The starting design was a 91-residue minibinder that laid several of its strands against the helices and loops of an LPS-assembly lipoprotein from Paracoccaceae.

Target sequence: MSSFNRRFLLGLLALAPAACTFTPAYAPGGPAAGLQNAVRVDNPDSKNSFDLVERLEERLGRPQTPRFALRYTITTKSIGVGITPENATTRYNLNGTVDWVLTDLAGTTVTQGRAQSFTSWSATGSTVAGLSAEEDAAYRLMRILADQIVTRLVASAGSIL

Starting design: ERTIDLDDRDRDDVILRGQLLVRSVDVSRRDPATVTVRLENGERFRVRGDRLGIVRDDDDNRIFRLYDRDDNRGYILIDRGRLFARIRRRR

Predicted starting complex, target first:
């Protein structure tokens, strides 16, 4: 009885390893390996772009011999979403949009897209605490938007490399 | 005074997120290129590299980009009187 169950169990183990192999996107030979250290991101010109570029370069690397240039336009808007009975706003959503374009070095568009997301912050407490929370929300939003851009570039790697 | 050389491989990343207040900034494009930030607490923060780019320079928002000879980059931002920096360790 136990030797039959052992043979069946060994057959199941042999099938499982074949189904679970994954290659990371940036591994040598992976689908997005050509994006690593290949994208020159536009210089930041604001606090928001400073934070966006930080995350983009962290994910895409810093090009030594770029193959592509990435341009972007950042738009943000704060919207009050929580109000006290005294008509004071207690909570904000910070909405963000990045319109981006990937070009070759000659300036020809290779692909483009839009990243959109939001973060929230609390305005309750002192004005100083509210300013710090707003700045943190903007920082977190830029990282989310950058990660969306990277995800889109990785998903497009087979067509743009 | 703290001085950061972009080409130094034996340092940690330097990330500043606005906790330090800026009194003034001096910029030199000589060899080495430098950005020296004088803080309201009397201390100085200096970054040195091979080349300097001034990305933005207005009253409320100043952005400097320094390069080493291998094109590694460091960023210094002064936003509403606060010092931000992103200077990754040389790879």
């Amino acid at each position: 009885m136990s030797s039959f169950n052992r043979r069946f169990l060994l057959g199941l183990l042999a099938l499982a390893p074949a189904a679970c192999t994954f290659t990371p996107a940036y591994a040598p030979g992976g689908p997005a390996a050509g994006l690593q250290n290949a994208v020159r991101v536009d210089n930041p010109d604001s606090k928001n772009s400073f934070d966006l570029v930080e995350r983009l370069e962290e994910r895409l690397g810093r090009p030594q011999t770029p193959r592509f240039a990435l341009r972007y336009t950042i738009t943000t808007k704060s919207i009050g979403v929580g109000i006290t009975p005294e008509n004071a706003t207690t909570r904000y959503n910070l909405n963000g949009t990045v319109d981006w374009v990937l070009t070759d070095l000659a300036g020809t568009t290779v692909t483009q897209g839009r990243a959109q997301s939001f973060t929230s912050w609390s305005a309750t407490g002192s004005t100083v605490a509210g300013l710090s929370a707003e700045e943190d929300a903007a920082y977190r939003l830029m990282r989310i938007l950058a990660d969306q851009i990277v995800t889109r570039l990785v998903a497009s790697a087979g067509s743009i490399l | 005074e703290r001085t950061i050389d972009l080409d130094d491989r034996d340092r940690d990343d330097v990330i500043l997120r606005g906790q330090l207040l800026v009194r003034s900034v001096d910029v030199s494009r000589r060899d080495p290129a430098t950005v020296t930030v004088r803080l309201e607490n009397g201390e100085r923060f200096r970054v040195r590299g091979d080349r300097l780019g001034i990305v933005r320079d207005d009253d409320d928002n100043r952005i400097f980009r320094l390069y080493d000879r291998d094109d590694n980059r460091g960023y210094i931002l002064i936003d509403r009187g606060r010092l931000f920096a992103r200077i990754r360790r040389r790879r």

The structures and binding effects described here, however plausible, were predicted and never measured.

Binder residues Tyr75, Leu77 and Phe84 gathered around the target's Phe50, while the binder's Arg56, Ile63 and Arg65 met the target loop running from Asn43 to Ser46. Binder arginines also formed salt bridges with target glutamates: Arg17 and Arg88 with Glu54, Arg73 and Arg86 with Glu57, and Arg80 and Arg82 with Glu135.

## Design 1: Arg89 to Pro

Arg89, a binder loop residue that only grazed the target's Arg62, was mutated to Pro. Predicted affinity increased, and the mutation was kept. Pro89 made no lasting contact, but the binder shifted, and its Arg73 exchanged a salt bridge with target Glu57 for a backbone hydrogen bond to target Arg62. Proline may have helped by stiffening the loop or by removing one of two neighboring positive charges.

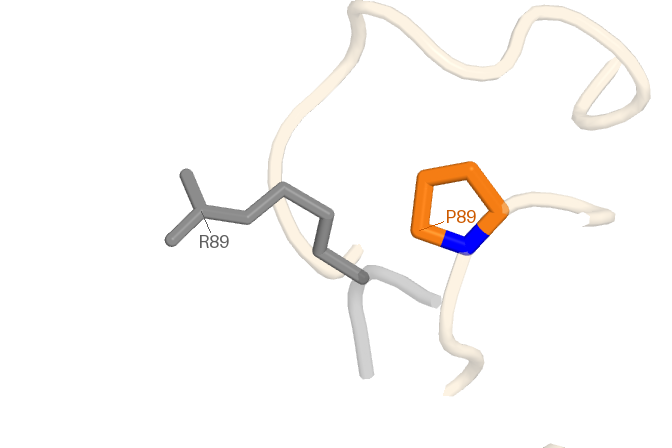
Arg89 (gray) to Pro (orange), with the old binder laid onto the new pose; target residues, blue elsewhere, are too distant to appear. Each close-up shows one of several predicted models, with close polar atoms joined by dashes; the text goes by what most predictions agree on, which may be fewer bonds.

## Design 2: Arg86 to Lys

On binder strand 8, Arg86 lay against target Glu54 and Glu58, near the like charge of target Arg62. With Lys in its place, the design ranked lower than the best design so far. Lys86 touched only Glu54. Since the charge was unchanged, arginine's reach and broad guanidinium group probably mattered.

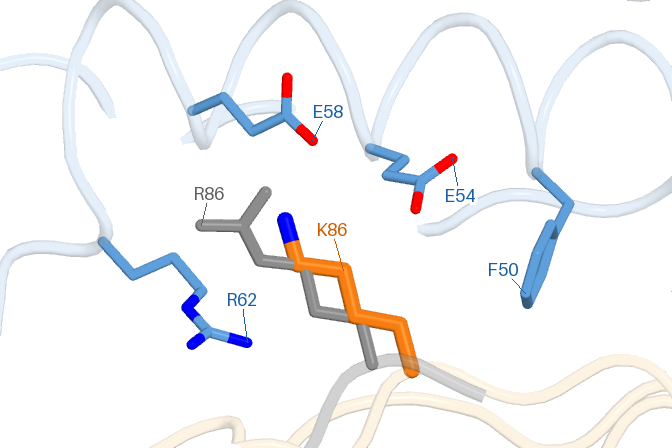
Arg86 to Lys, beside target Phe50, Glu54, Glu58 and Arg62.

## Design 3: Arg88 to Met

The binder's Arg88, a loop residue now close to the target's positive Arg62, was changed to Met. Computed binding went down. Met88 rested against Arg62, but the pose moved and binder Arg86 lost contact with target Glu58. The rearrangement may have cost more than relieving the repulsion gained.

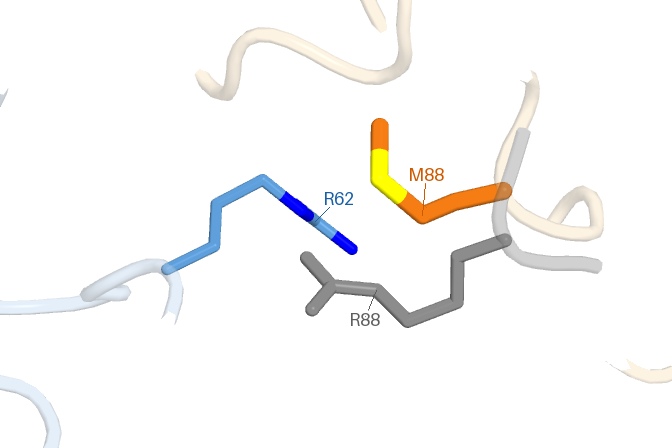
Arg88 to Met, next to target Arg62.

## Design 4: Phe84 to Asp

Asp replaced Phe84 of binder strand 8, which had nestled against target Lys47, Phe50 and Leu131. Predicted binding was far weaker, and the binder could not be placed reliably. A short carboxylate was presumably unable to cover this largely nonpolar patch, and costly to withdraw from water.

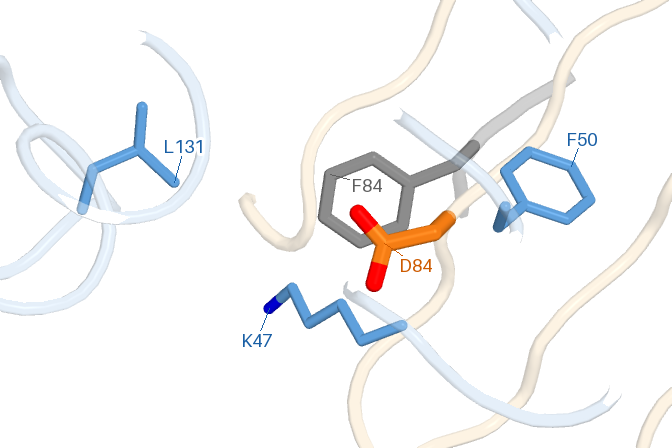
Phe84 to Asp, with target Lys47, Phe50 and Leu131.

## Design 5: Arg65 to Val

Arg65, on binder strand 6, leaned on the target's Asn43 and hydrogen-bonded to it. When it was mutated to Val, the modelled interaction got stronger, making this the best design so far. Val65 scarcely reached Asn43, but binder Val55 met target Asp45, and binder Tyr75 regained a hydrogen bond to target Glu57. A compact, strand-favoring residue may have let its neighbors settle better.

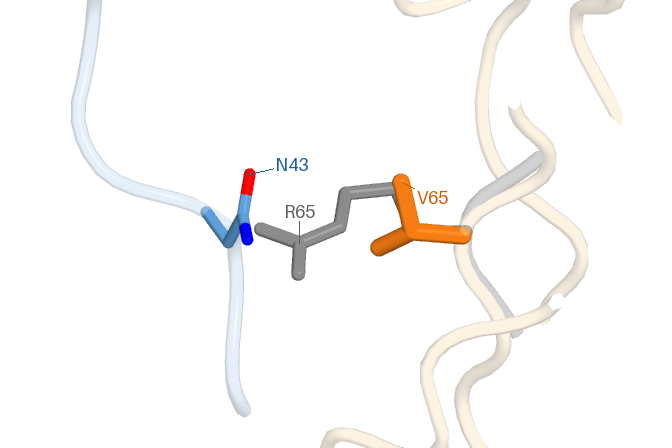
Arg65 to Val, alongside target Asn43.

## Design 6: Phe84 to Tyr

The binder's Phe84, in contact with target Lys47 and Phe50, was changed to Tyr. Predicted affinity was essentially unchanged, and Phe was retained. Tyr84 touched the same two residues, suggesting that the aromatic ring did the work and the hydroxyl was merely tolerated.

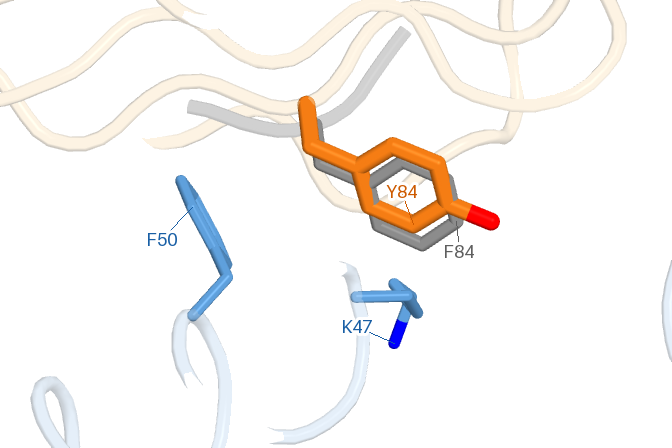
Phe84 to Tyr, with target Lys47 and Phe50.

## Design 7: Arg17 to Tyr

Tyr was substituted for Arg17, which formed a salt bridge from binder strand 2 to the target's Glu54. The design ranked much lower and yielded no trustworthy pose. A neutral ring could not replace the ion pair, which was probably an important anchor on this acidic helix.

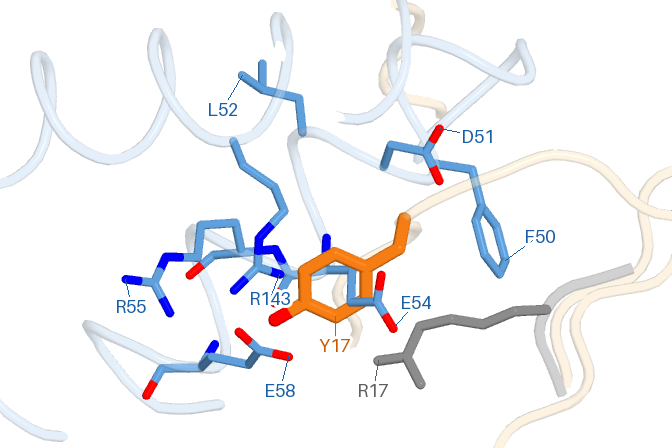
Arg17 to Tyr, laid onto the earlier design's pose, near target residues including Phe50, Glu54, Glu58 and Arg143.

## Design 8: Asn72 to Glu

Asn72 of binder strand 7, in marginal contact with target Asn43 and Arg62, became Glu. Computed binding went down sharply. Glu72 formed salt bridges with target Arg40 and Arg62, and the binder changed position. These favorable-looking contacts did not explain the loss, although the shift may have worsened the overall fit.

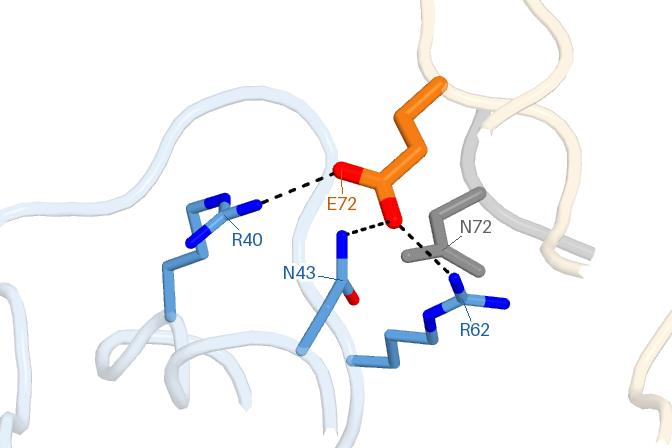
Asn72 to Glu, among target Arg40, Asn43 and Arg62.

## Design 9: Phe84 to Lys

Lys took the place of the binder's Phe84, whose ring lay on target Lys47 and Phe50. Predicted affinity decreased greatly, and no dependable pose emerged. With both Asp and Lys disfavored and Tyr tolerated, the position appeared to need an aromatic surface more than a charge of either sign.

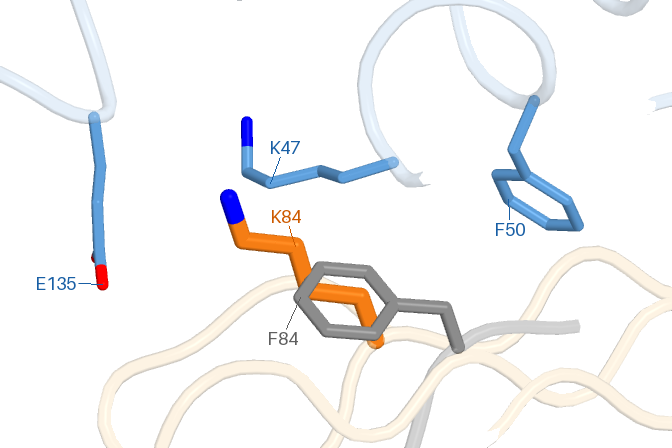
Phe84 to Lys, with target Lys47, Phe50 and Glu135.

## Design 10: Gly53 to Glu

Gly53, on binder strand 5, had no consistent contact with the target and was mutated to Glu. Predicted binding was much stronger, and Glu53 joined Pro89 and Val65 in the best design so far. The new side chain hydrogen-bonded to target Asn43. Binder Arg73 gave up its backbone bond to target Arg62 and bonded to Asn43 and the backbone of target Val41, despite approaching the target's positive Arg40. The gain probably came from this network as a whole.

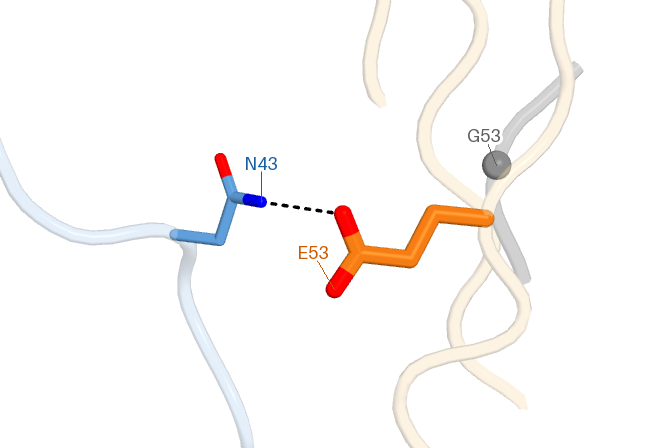
Gly53 to Glu, beside target Asn43.

## Design 11: Tyr75 to Ser

From binder strand 7, Tyr75 covered target Pro44, Phe50, Val53 and Glu57, and hydrogen-bonded to the last. On mutation to Ser, the modelled interaction got far weaker. Ser75 reached only Phe50. A hydroxyl was evidently insufficient without the ring that spanned the target's loop and helix.

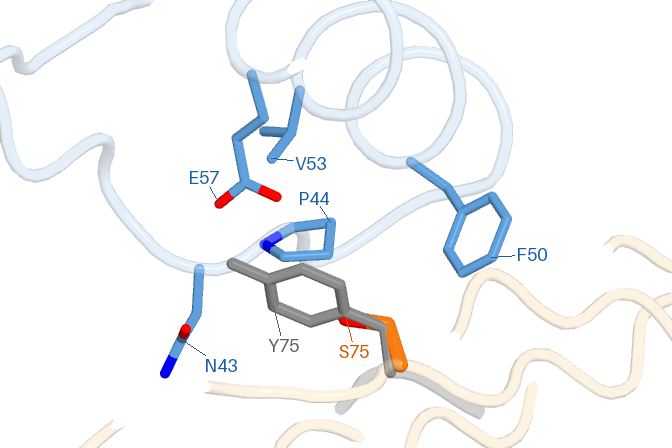
Tyr75 to Ser, with target Asn43, Pro44, Phe50, Val53 and Glu57.

## Design 12: Val65 to Gln

The binder's Val65, by now resting against target Asn43, was changed to Gln. This design ranked far lower. Gln65 hydrogen-bonded to Asn43, as did binder Asn72, but binder Glu53 and Tyr67 lost their bonds to it. Both Arg and Gln thus bonded directly to Asn43 yet fared worse than Val, suggesting that a long polar side chain here interfered with better contacts nearby.

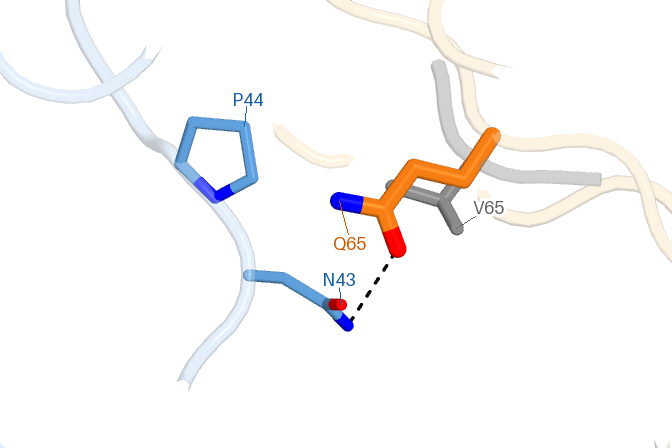
Val65 to Gln, next to target Asn43 and Pro44.

## Design 13: Arg86 to Gly

Gly replaced the binder's Arg86, which lay along target Glu54 and formed a salt bridge with target Glu57. Predicted affinity decreased. Gly86 lost both partners and only brushed target Phe50. As with Lys, the likely cause was poorer coverage of the acidic helix, and glycine may also have loosened the strand.

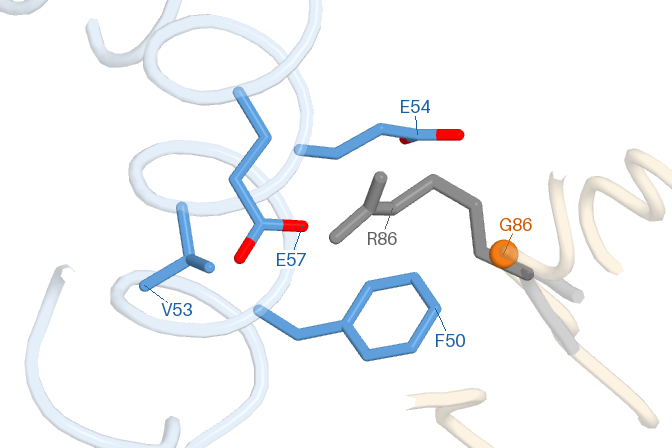
Arg86 to Gly, with target Phe50, Val53, Glu54 and Glu57.

## Design 14: Tyr67 to His

Tyr67 of binder strand 6, a hydrogen-bond partner of target Asn43, was mutated to His. Computed binding stayed about level, so Tyr remained. His67 lost the bond and made only glancing contact with target Arg40, while binder Arg90 bonded to the backbone of target Pro63. Either the original bond contributed little or the new one compensated.

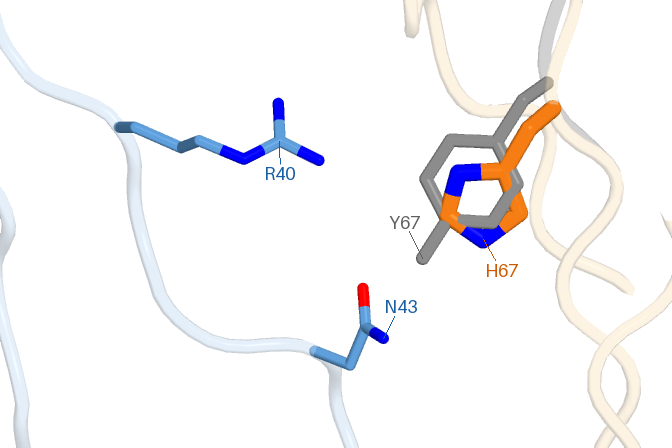
Tyr67 to His, near target Arg40 and Asn43.

## Design 15: Arg73 to Asn

On binder strand 7, Arg73 engaged four target residues: it lay against Arg40, hydrogen-bonded to Asn43 and the Val41 backbone, and paired with Glu57. After mutation to Asn, predicted binding was much weaker. Asn73 offered just a hydrogen bond to target Arg62, which lost its bonds to binder Asn72, Arg88 and Pro89. A short, neutral amide apparently could not tie the target's strand, loop and helix together.

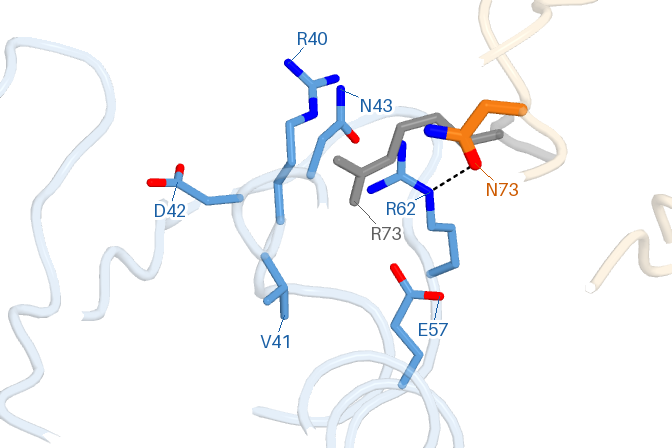
Arg73 to Asn, among target Arg40, Val41, Asn43, Glu57 and Arg62.

## Design 16: Ile63 to Phe

Ile63, which sat on binder strand 6 against target Asp45 and Ser46, became Phe. The design ranked about the same, and Ile was kept. Phe63 touched target Pro44, Asp45 and Phe50. Binder Arg56 gained a salt bridge to Asp45, while binder Arg86 lost its bridge to target Glu57, so gains and losses may have cancelled.

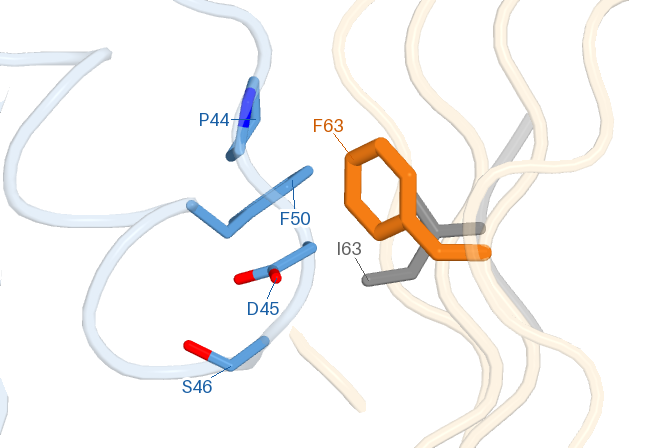
Ile63 to Phe, with target Pro44, Asp45, Ser46 and Phe50.

## The best design and its lessons

Design 10 was the best overall, carrying Gly53 to Glu, Arg65 to Val and Arg89 to Pro. It ranked far higher than the starting design, and its interface was predicted with confidence.

Final sequence: ERTIDLDDRDRDDVILRGQLLVRSVDVSRRDPATVTVRLENGERFRVRGDRLEIVRDDDDNRIFVLYDRDDNRGYILIDRGRLFARIRPRR

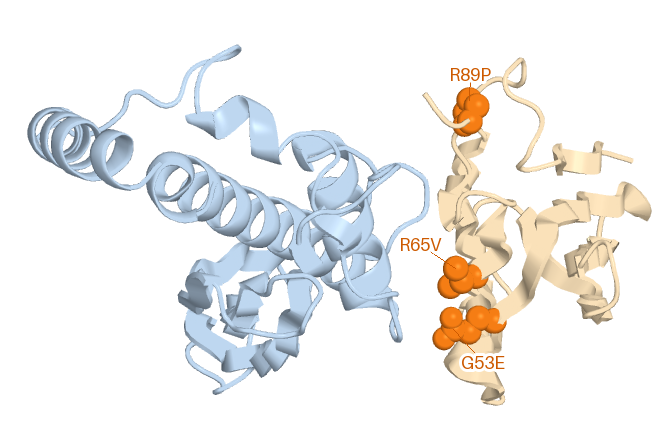
The whole final complex, with the target pale blue, the binder pale orange and the side chains that differ from the start as orange spheres.

The predictions favored aromatic cover around the target's Phe50, supplied by Tyr at binder position 75 and either Phe or Tyr at 84. They also favored arginines at binder positions 17, 73 and 86, facing target Glu54 and Glu57; at 86, even Lys fell short. Around target Asn43, the preferred binder arrangement was hydrogen bonding from Glu53 and Arg73 beside a compact Val65. In the binder loop near target Arg62, Arg was preferred to Met at 88, and Pro to Arg at 89. Binder positions 63 and 67 were more permissive, accepting Phe and His respectively.

The binder changes to avoid, according to the predictions, were a charge at 84, loss of the ring at 75, replacement of the anchoring arginines, a long polar residue at 65 and Glu at 72. The last two made direct polar contacts with the target and still ranked lower, so a new hydrogen bond or salt bridge was best judged by its effect on the rest of the interface.